Target, a single-stranded DNA-binding protein from an Actinomycetes bacterium: MNGLNQFVLLGNLSRDPEIKYTNEGLAITDLRIAVNKRWRDKDGNENENVDFFNVTAWNRLAENCAGKLKKGDRVIISGRLNHRSFDTKDGKKINIMNIVADVVAPSLEFSLPDLSSENNALSESADSEVRLD

Starting design, a 71-residue minibinder: GSSNVLSRREPVEWRFRILAEQIRKQAREQGMTDDQAVEVARQFVDALARDAGVDPASFSDDLVRRIALGQ

Structure prediction before any mutation:
């Protein structure tokens, strides 16, 4: 049976997208996504943590993300997790993991993204407490 | 400066900050020579380029060296 490689994130951009071009002009955009996670431990205490993920977008998706998204935007990303192992001649091994986006979509979870950003008292911009880089 | 200027179309050097940190951290932990680290960085960059349908040569040797060594 074939395996499955699907990676899905829902979170907020922790910074504006960073677009770069190769010498041949191909676009690559780095998206840094803050994913808040809240959980209750066995003592009943609420805990909160933020994980940061870097997601790579290529080509037209890269240009669209860089042109249309900004810090704080909430998005859902579907893509895949690349894991590659590389060996040195003397047997050392490096493992590299990165997420490659196939689809990036704005989330309508809190507000209508194209008409207004004020779903409540304009305090959503304060969610940028994801400054912990 | 966090405005919408990120869409400038100028060619810029690659900034694979997180990936570069992974390569350099593991290279240091394993006692890799600079040549070994560069070899791994080239392999990684080449694999990414192929996955995106991009010619691997579009990533210059200087970029690969900066990824591997932090130059």
């Amino acid at each position: 049976m074939n395996g499955l490689n699907q990676f899905v994130l829902l979170g907020n951009l922790s910074r504006d997208p960073e677009i770069k071009y190769t010498n041949e002009g191909l676009a690559i955009t780095d998206l840094r996504i803050a994913v808040n996670k809240r959980w209750r431990d066995k003592d009943g205490n609420e805990n909160e943590n933020v994980d940061f993920f870097n997601v790579t977008a290529w080509n037209r998706l890269a240009e669209n993300c860089a042109g249309k998204l900004k810090k704080g935007d909430r998005v859902i990303i579907s893509g895949r997790l690349n894991h590659r192992s590389f060996d040195t001649k003397d047997g050392k091994k490096i493992n590299i993991m990165n997420i490659v986006a196939d689809v990036v979509a704005p989330s309508l979870e809190f507000s209508l993204p194209d008409l207004s950003s004020e779903n409540n008292a304009l305090s959503e911009s304060a969610d940028s407490e994801v400054r912990l880089d | 400066g966090s405005s919408n200027v990120l869409s400038r179309r100028e060619p810029v050097e690659w900034r694979f900050r997180i990936l570069a940190e992974q390569i350099r951290k593991q290279a240091r932990e394993q006692g890799m020579t600079d040549d070994q680290a560069v070899e791994v960085a080239r392999q990684f960059v080449d694999a990414l380029a192929r996955d995106a349908g991009v010619d691997p040569a579009s990533f210059s040797d200087d970029l690969v060296r900066r990824i591997a060594l932090g130059q």

The site lies mainly on the target's strands. The binder's first two helices cover target residues Phe86, Ile94 and Ile96, with further contacts at Ile28, Asn54, Trp58 and Arg84. All structures and binding effects here are computed, and none is measured.

## Design 1: position 3

The variant with tyrosine in place of Ser3 is expected to bind on par with the running best, the starting design. Neither side chain holds a steady contact with the target from this binder loop, so the added ring seems to have nothing to grip. Ser3 stays.

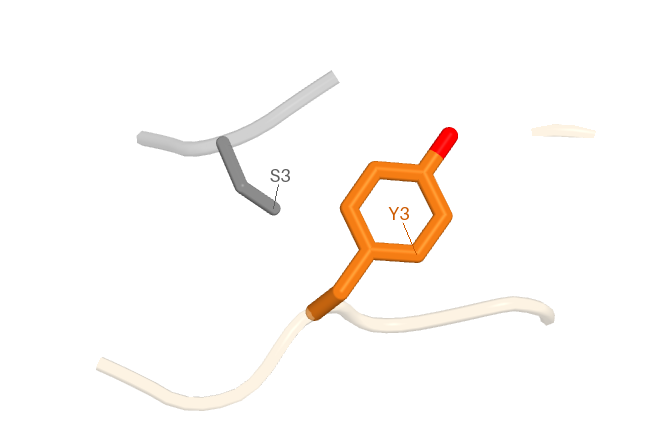
Tyrosine in place of Ser3, with the old side chain gray, the new one orange, and no target residue (blue in these close-ups) near enough to draw. In every panel, a dashed line is a polar contact in that particular model; a bond that most other predictions lack is treated as absent in the text.

## Design 2: position 36

If tyrosine in place of Gln36 is tested, it is predicted to come out behind the running best. Gln36, in the binder's second helix, hydrogen-bonds to Asp90 in a target loop. The variant cannot be placed reliably, but a bulky ring probably struggles to reproduce the flexible amide's bond.

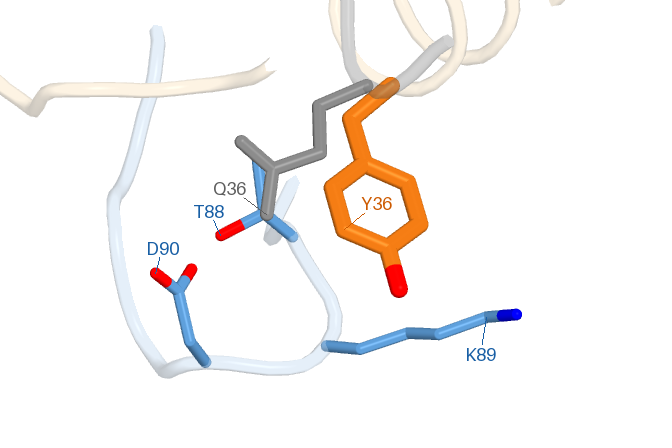
Tyrosine in place of Gln36, overlaid on the earlier pose by target Thr88, Lys89 and Asp90.

## Design 3: position 22

Bearing leucine in place of Gln22, the binder is predicted to bind less strongly. From the first helix, Gln22 hydrogen-bonds to the backbone of target Met97. Leucine's side chain cannot do this, which may explain the decline, though its pose is uncertain.

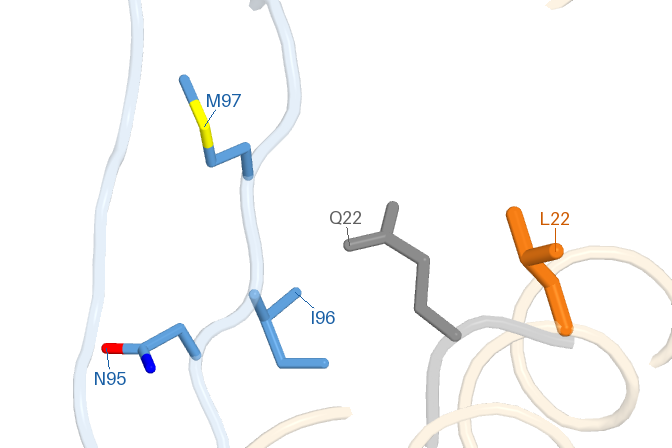
Leucine in place of Gln22, overlaid on the earlier pose by target Asn95, Ile96 and Met97.

## Design 4: position 43

Valine in place of Gln43 weakens predicted binding. Gln43 rests against target Phe86 from the second helix. No dependable pose emerges for the variant. Short, branched valine lacks both glutamine's reach and its amide, and suits a helix less well.

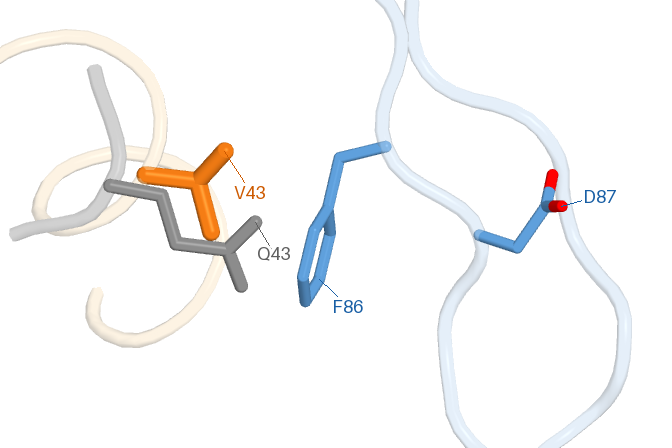
Valine in place of Gln43, with target Phe86 and Asp87.

## Design 5: position 26

Owing to glutamate in place of Gln26, the modelled complex weakens. Gln26, in the first helix, lies against target Ile94 and hydrogen-bonds to the backbone of Asn95. The new pose is unresolved. Glutamate keeps the shape but adds a charge and cannot donate a hydrogen bond, suggesting that the neutral amide matters.

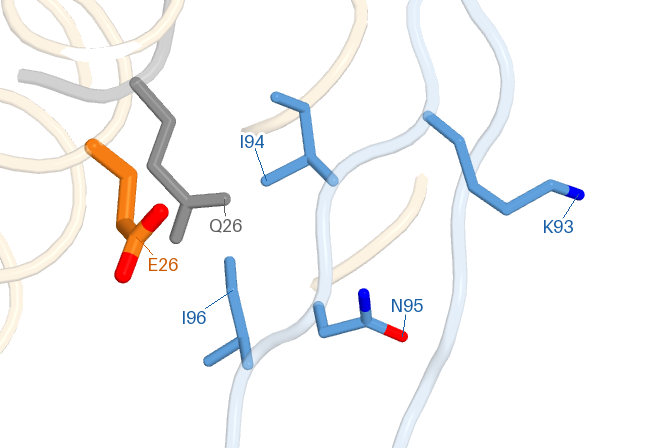
Glutamate in place of Gln26, with target Lys93, Ile94, Asn95 and Ile96.

## Design 6: position 51

The variant with leucine in place of Asp51 is expected to bind more weakly than the running best. Asp51, in the second helix, forms a salt bridge with target Arg84. Although the variant's placement is unclear, uncharged leucine cannot supply that pairing, a likely cause of the loss.

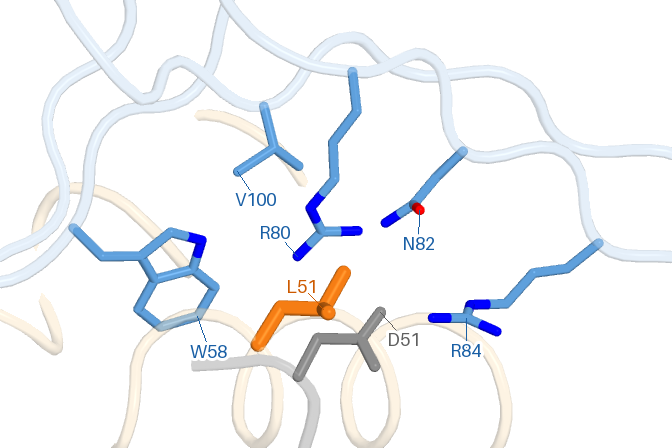
Leucine in place of Asp51, overlaid on the earlier pose by target Trp58, Arg80, Asn82, Arg84 and Val100.

## Design 7: position 22

If valine in place of Gln22 is tested, the prediction puts it behind the running best. Like leucine, it yields no trustworthy pose and has no polar group for the backbone of target Met97. With two differently sized hydrophobic residues faring worse, the missing hydrogen bond is the simplest explanation.

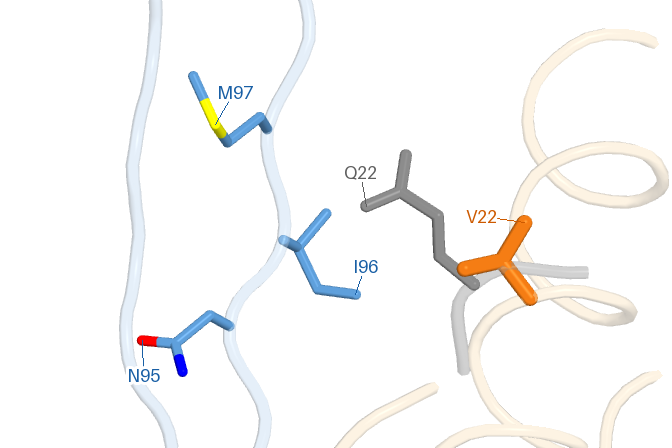
Valine in place of Gln22, overlaid on the earlier pose by target Asn95, Ile96 and Met97.

## Design 8: position 26

Bearing methionine in place of Gln26, the binder has lower predicted affinity. Methionine is long enough that it might still cover target Ile94, though the model does not settle where it sits. It lacks the amide that bonds to the Asn95 backbone, so hydrophobic contact alone appears insufficient.

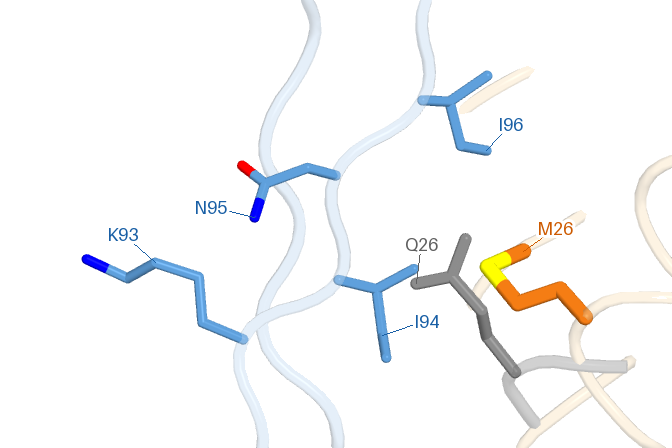
Methionine in place of Gln26, with target Lys93, Ile94, Asn95 and Ile96.

## Design 9: position 47

Glycine in place of Ala47 weakens computed binding. Ala47 sets its methyl group against target Arg84, and the variant's pose is in doubt. Glycine removes that group and tends to loosen a helix, either of which could account for the result.

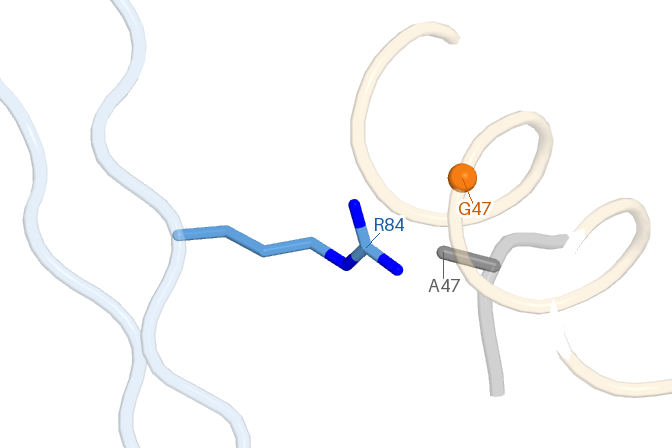
Glycine in place of Ala47, with target Arg84.

## Design 10: position 18

With tyrosine in place of Ile18, the complex is predicted to hold about as well as before. Ile18, in the first helix, touches target Asn54. The variant has no reliable pose, so the contacts cannot explain the tie, and it is weak evidence that a ring fits. Ile18 stays.

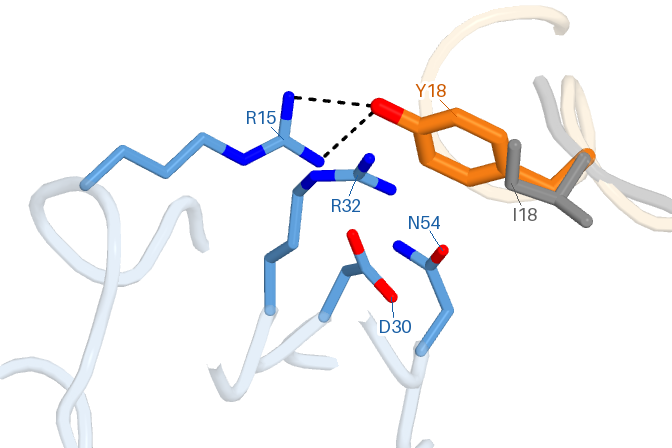
Tyrosine in place of Ile18, with target Arg15, Asp30, Arg32 and Asn54.

## Design 11: position 26

The variant with serine in place of Gln26 is expected to show weaker binding than the running best. Its pose is unsettled. Serine can hydrogen-bond but is probably too short to reach the target's Asn95 backbone or cover Ile94. Together with glutamate and methionine, it suggests that this position needs both length and an amide.

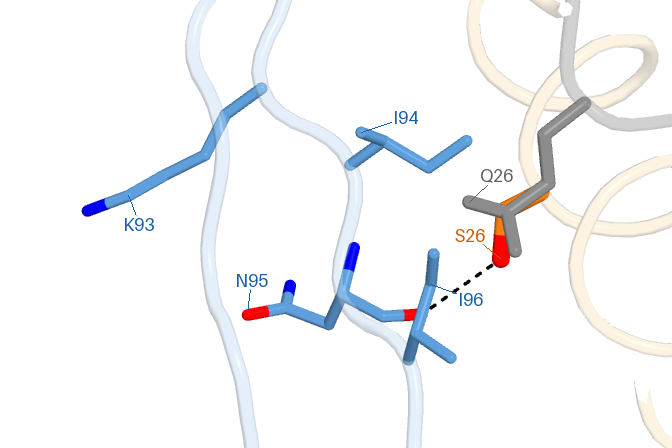
Serine in place of Gln26, with target Lys93, Ile94, Asn95 and Ile96.

## Design 12: position 6

If tyrosine in place of Leu6 is tested, it should, by prediction, come out level with the running best. Leu6, in a binder loop, only grazes target Ile19, and tyrosine finds no lasting partner. The binder's Gln26 adds packing against target Asn95, without evident benefit. The starting design remains the running best.

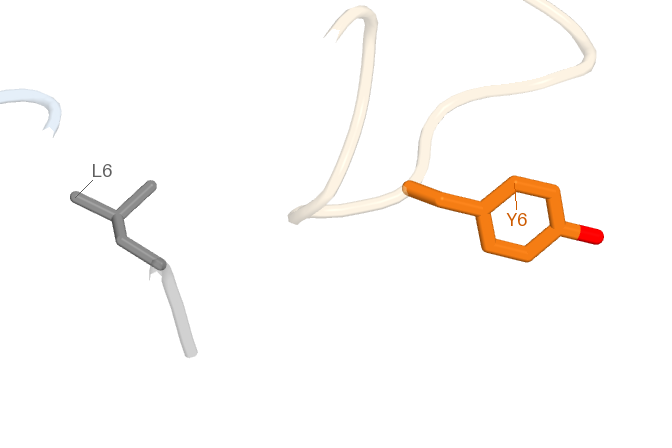
Tyrosine in place of Leu6, with the old binder overlaid on the new pose and no target residue near enough to draw.

## Design 13: position 44

Bearing leucine in place of Phe44, the binder is predicted to bind far more strongly. From the second helix, Phe44 contacts target Phe86 and Ile96, whereas leucine keeps only Phe86, and the pose shifts. Binder Ile18 now meets target Asp30, and binder Gln36 meets Lys92. Meanwhile, binder Ile23 leaves target Ile96, Met32 leaves Thr88, and Gln30 loses its backbone hydrogen bond to Lys92.

These exchanges do not obviously explain so large a gain. Possibly the smaller hydrophobic side chain lets the helices seat more comfortably on the strands. Leu44 is carried forward in the new running best.

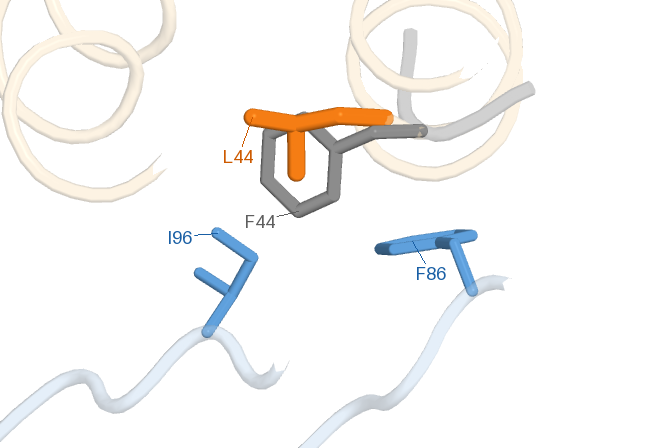
Leucine in place of Phe44, with the old binder overlaid on the new pose by target Phe86 and Ile96.

## Design 14: position 14

Lysine in place of Trp14 greatly weakens predicted binding. In the running best, this first-helix tryptophan hydrogen-bonds to target Glu18 and packs against Glu18, Lys20, Ile28, Thr29 and Asp30. The variant cannot be positioned with confidence. Despite the acidic residues nearby, a slender, charged chain is probably a poor substitute for the broad indole ring, and target Lys20 may repel it.

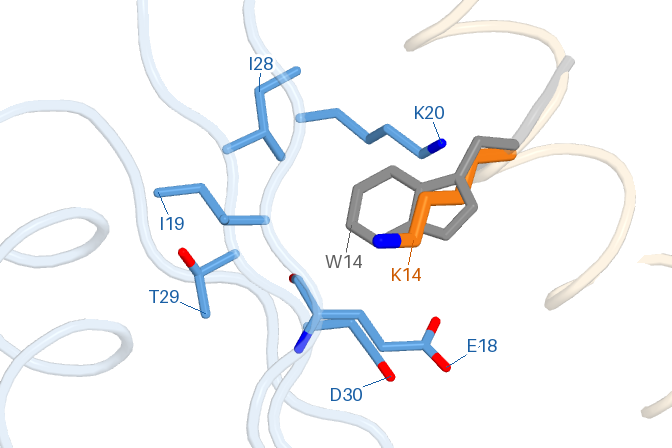
Lysine in place of Trp14, overlaid on the earlier pose by target Glu18, Ile19, Lys20, Ile28, Thr29 and Asp30.

## Design 15: position 43

Owing to glutamate in place of Gln43, the modelled complex weakens sharply. In the running best, Gln43 both rests on target Phe86 and hydrogen-bonds to the backbone of Asp87. The new pose is uncertain, but glutamate cannot donate a hydrogen bond and would bring negative charge near an aspartate. As with valine, losing the amide plausibly contributes.

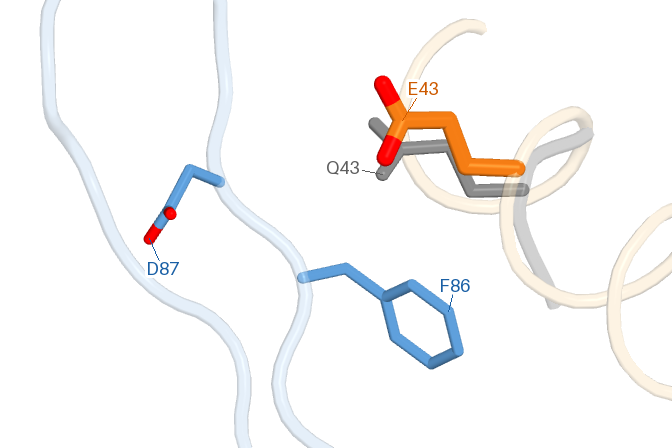
Glutamate in place of Gln43, overlaid on the earlier pose by target Phe86 and Asp87.

## Design 16: position 11

The variant with phenylalanine in place of Pro11 is expected to show stronger binding than the running best. Pro11, in the first helix, merely brushes target Tyr21 and Thr22, while phenylalanine packs against Ile28 and Trp58. The binder's loop also gains contacts: Asn4 lies against target Tyr21 and forms a backbone-to-backbone hydrogen bond with it, and Leu6 meets Lys20. The ring likely helps by covering hydrophobic surface that proline does not reach. Phe11 is kept.

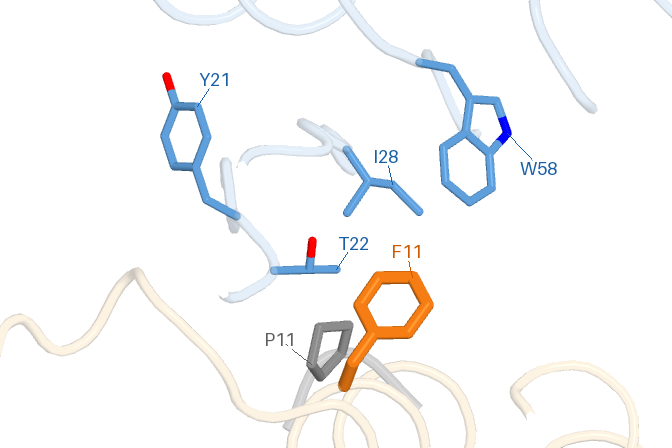
Phenylalanine in place of Pro11, with target Tyr21, Thr22, Ile28 and Trp58.

## The final design and what the target wants

The best design overall carries leucine in place of Phe44 and phenylalanine in place of Pro11. It is predicted to bind far better than the start, with a confidently modelled interface.

Final design: GSSNVLSRREFVEWRFRILAEQIRKQAREQGMTDDQAVEVARQLVDALARDAGVDPASFSDDLVRRIALGQ

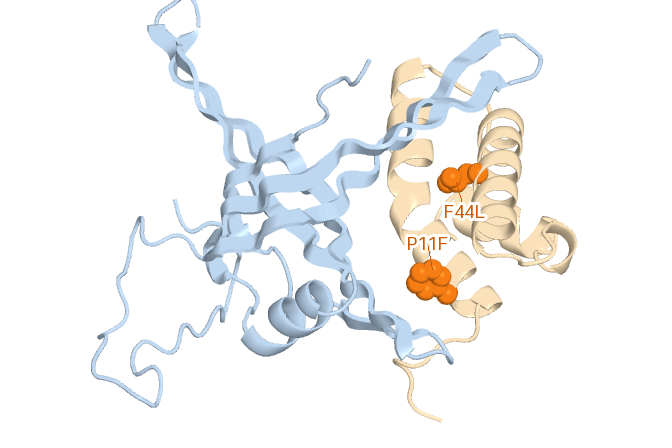
The whole final complex, with the target pale blue, the binder pale orange, and the changed side chains, Phe11 and Leu44, as orange spheres.

The predictions favor hydrophobic side chains sized to their sites. On the binder's first helix, that means phenylalanine at 11 against target Ile28 and Trp58, and tryptophan at 14 across Glu18, Lys20, Ile28 and Asp30. On the second, it means leucine rather than phenylalanine at 44, and alanine rather than glycine at 47, both against target Phe86 in the final design.

They also favor glutamines at binder positions 22, 26 and 43, which hydrogen-bond to the target backbone at Met97, Asn95 and Asp87. Binder Gln36 suits target Asp90, and binder Asp51 supplies a negative charge for target Arg84. Binder Leu19, Met32 and Val40 add hydrophobic cover over target Ile94 and Ile96, though their importance is untested.

The changes to avoid, by these predictions, are trading those glutamines for hydrophobic, shorter or acidic residues, making position 51 hydrophobic, and putting lysine at 14. Tyrosine at 3, 6 or 18 brings no predicted gain.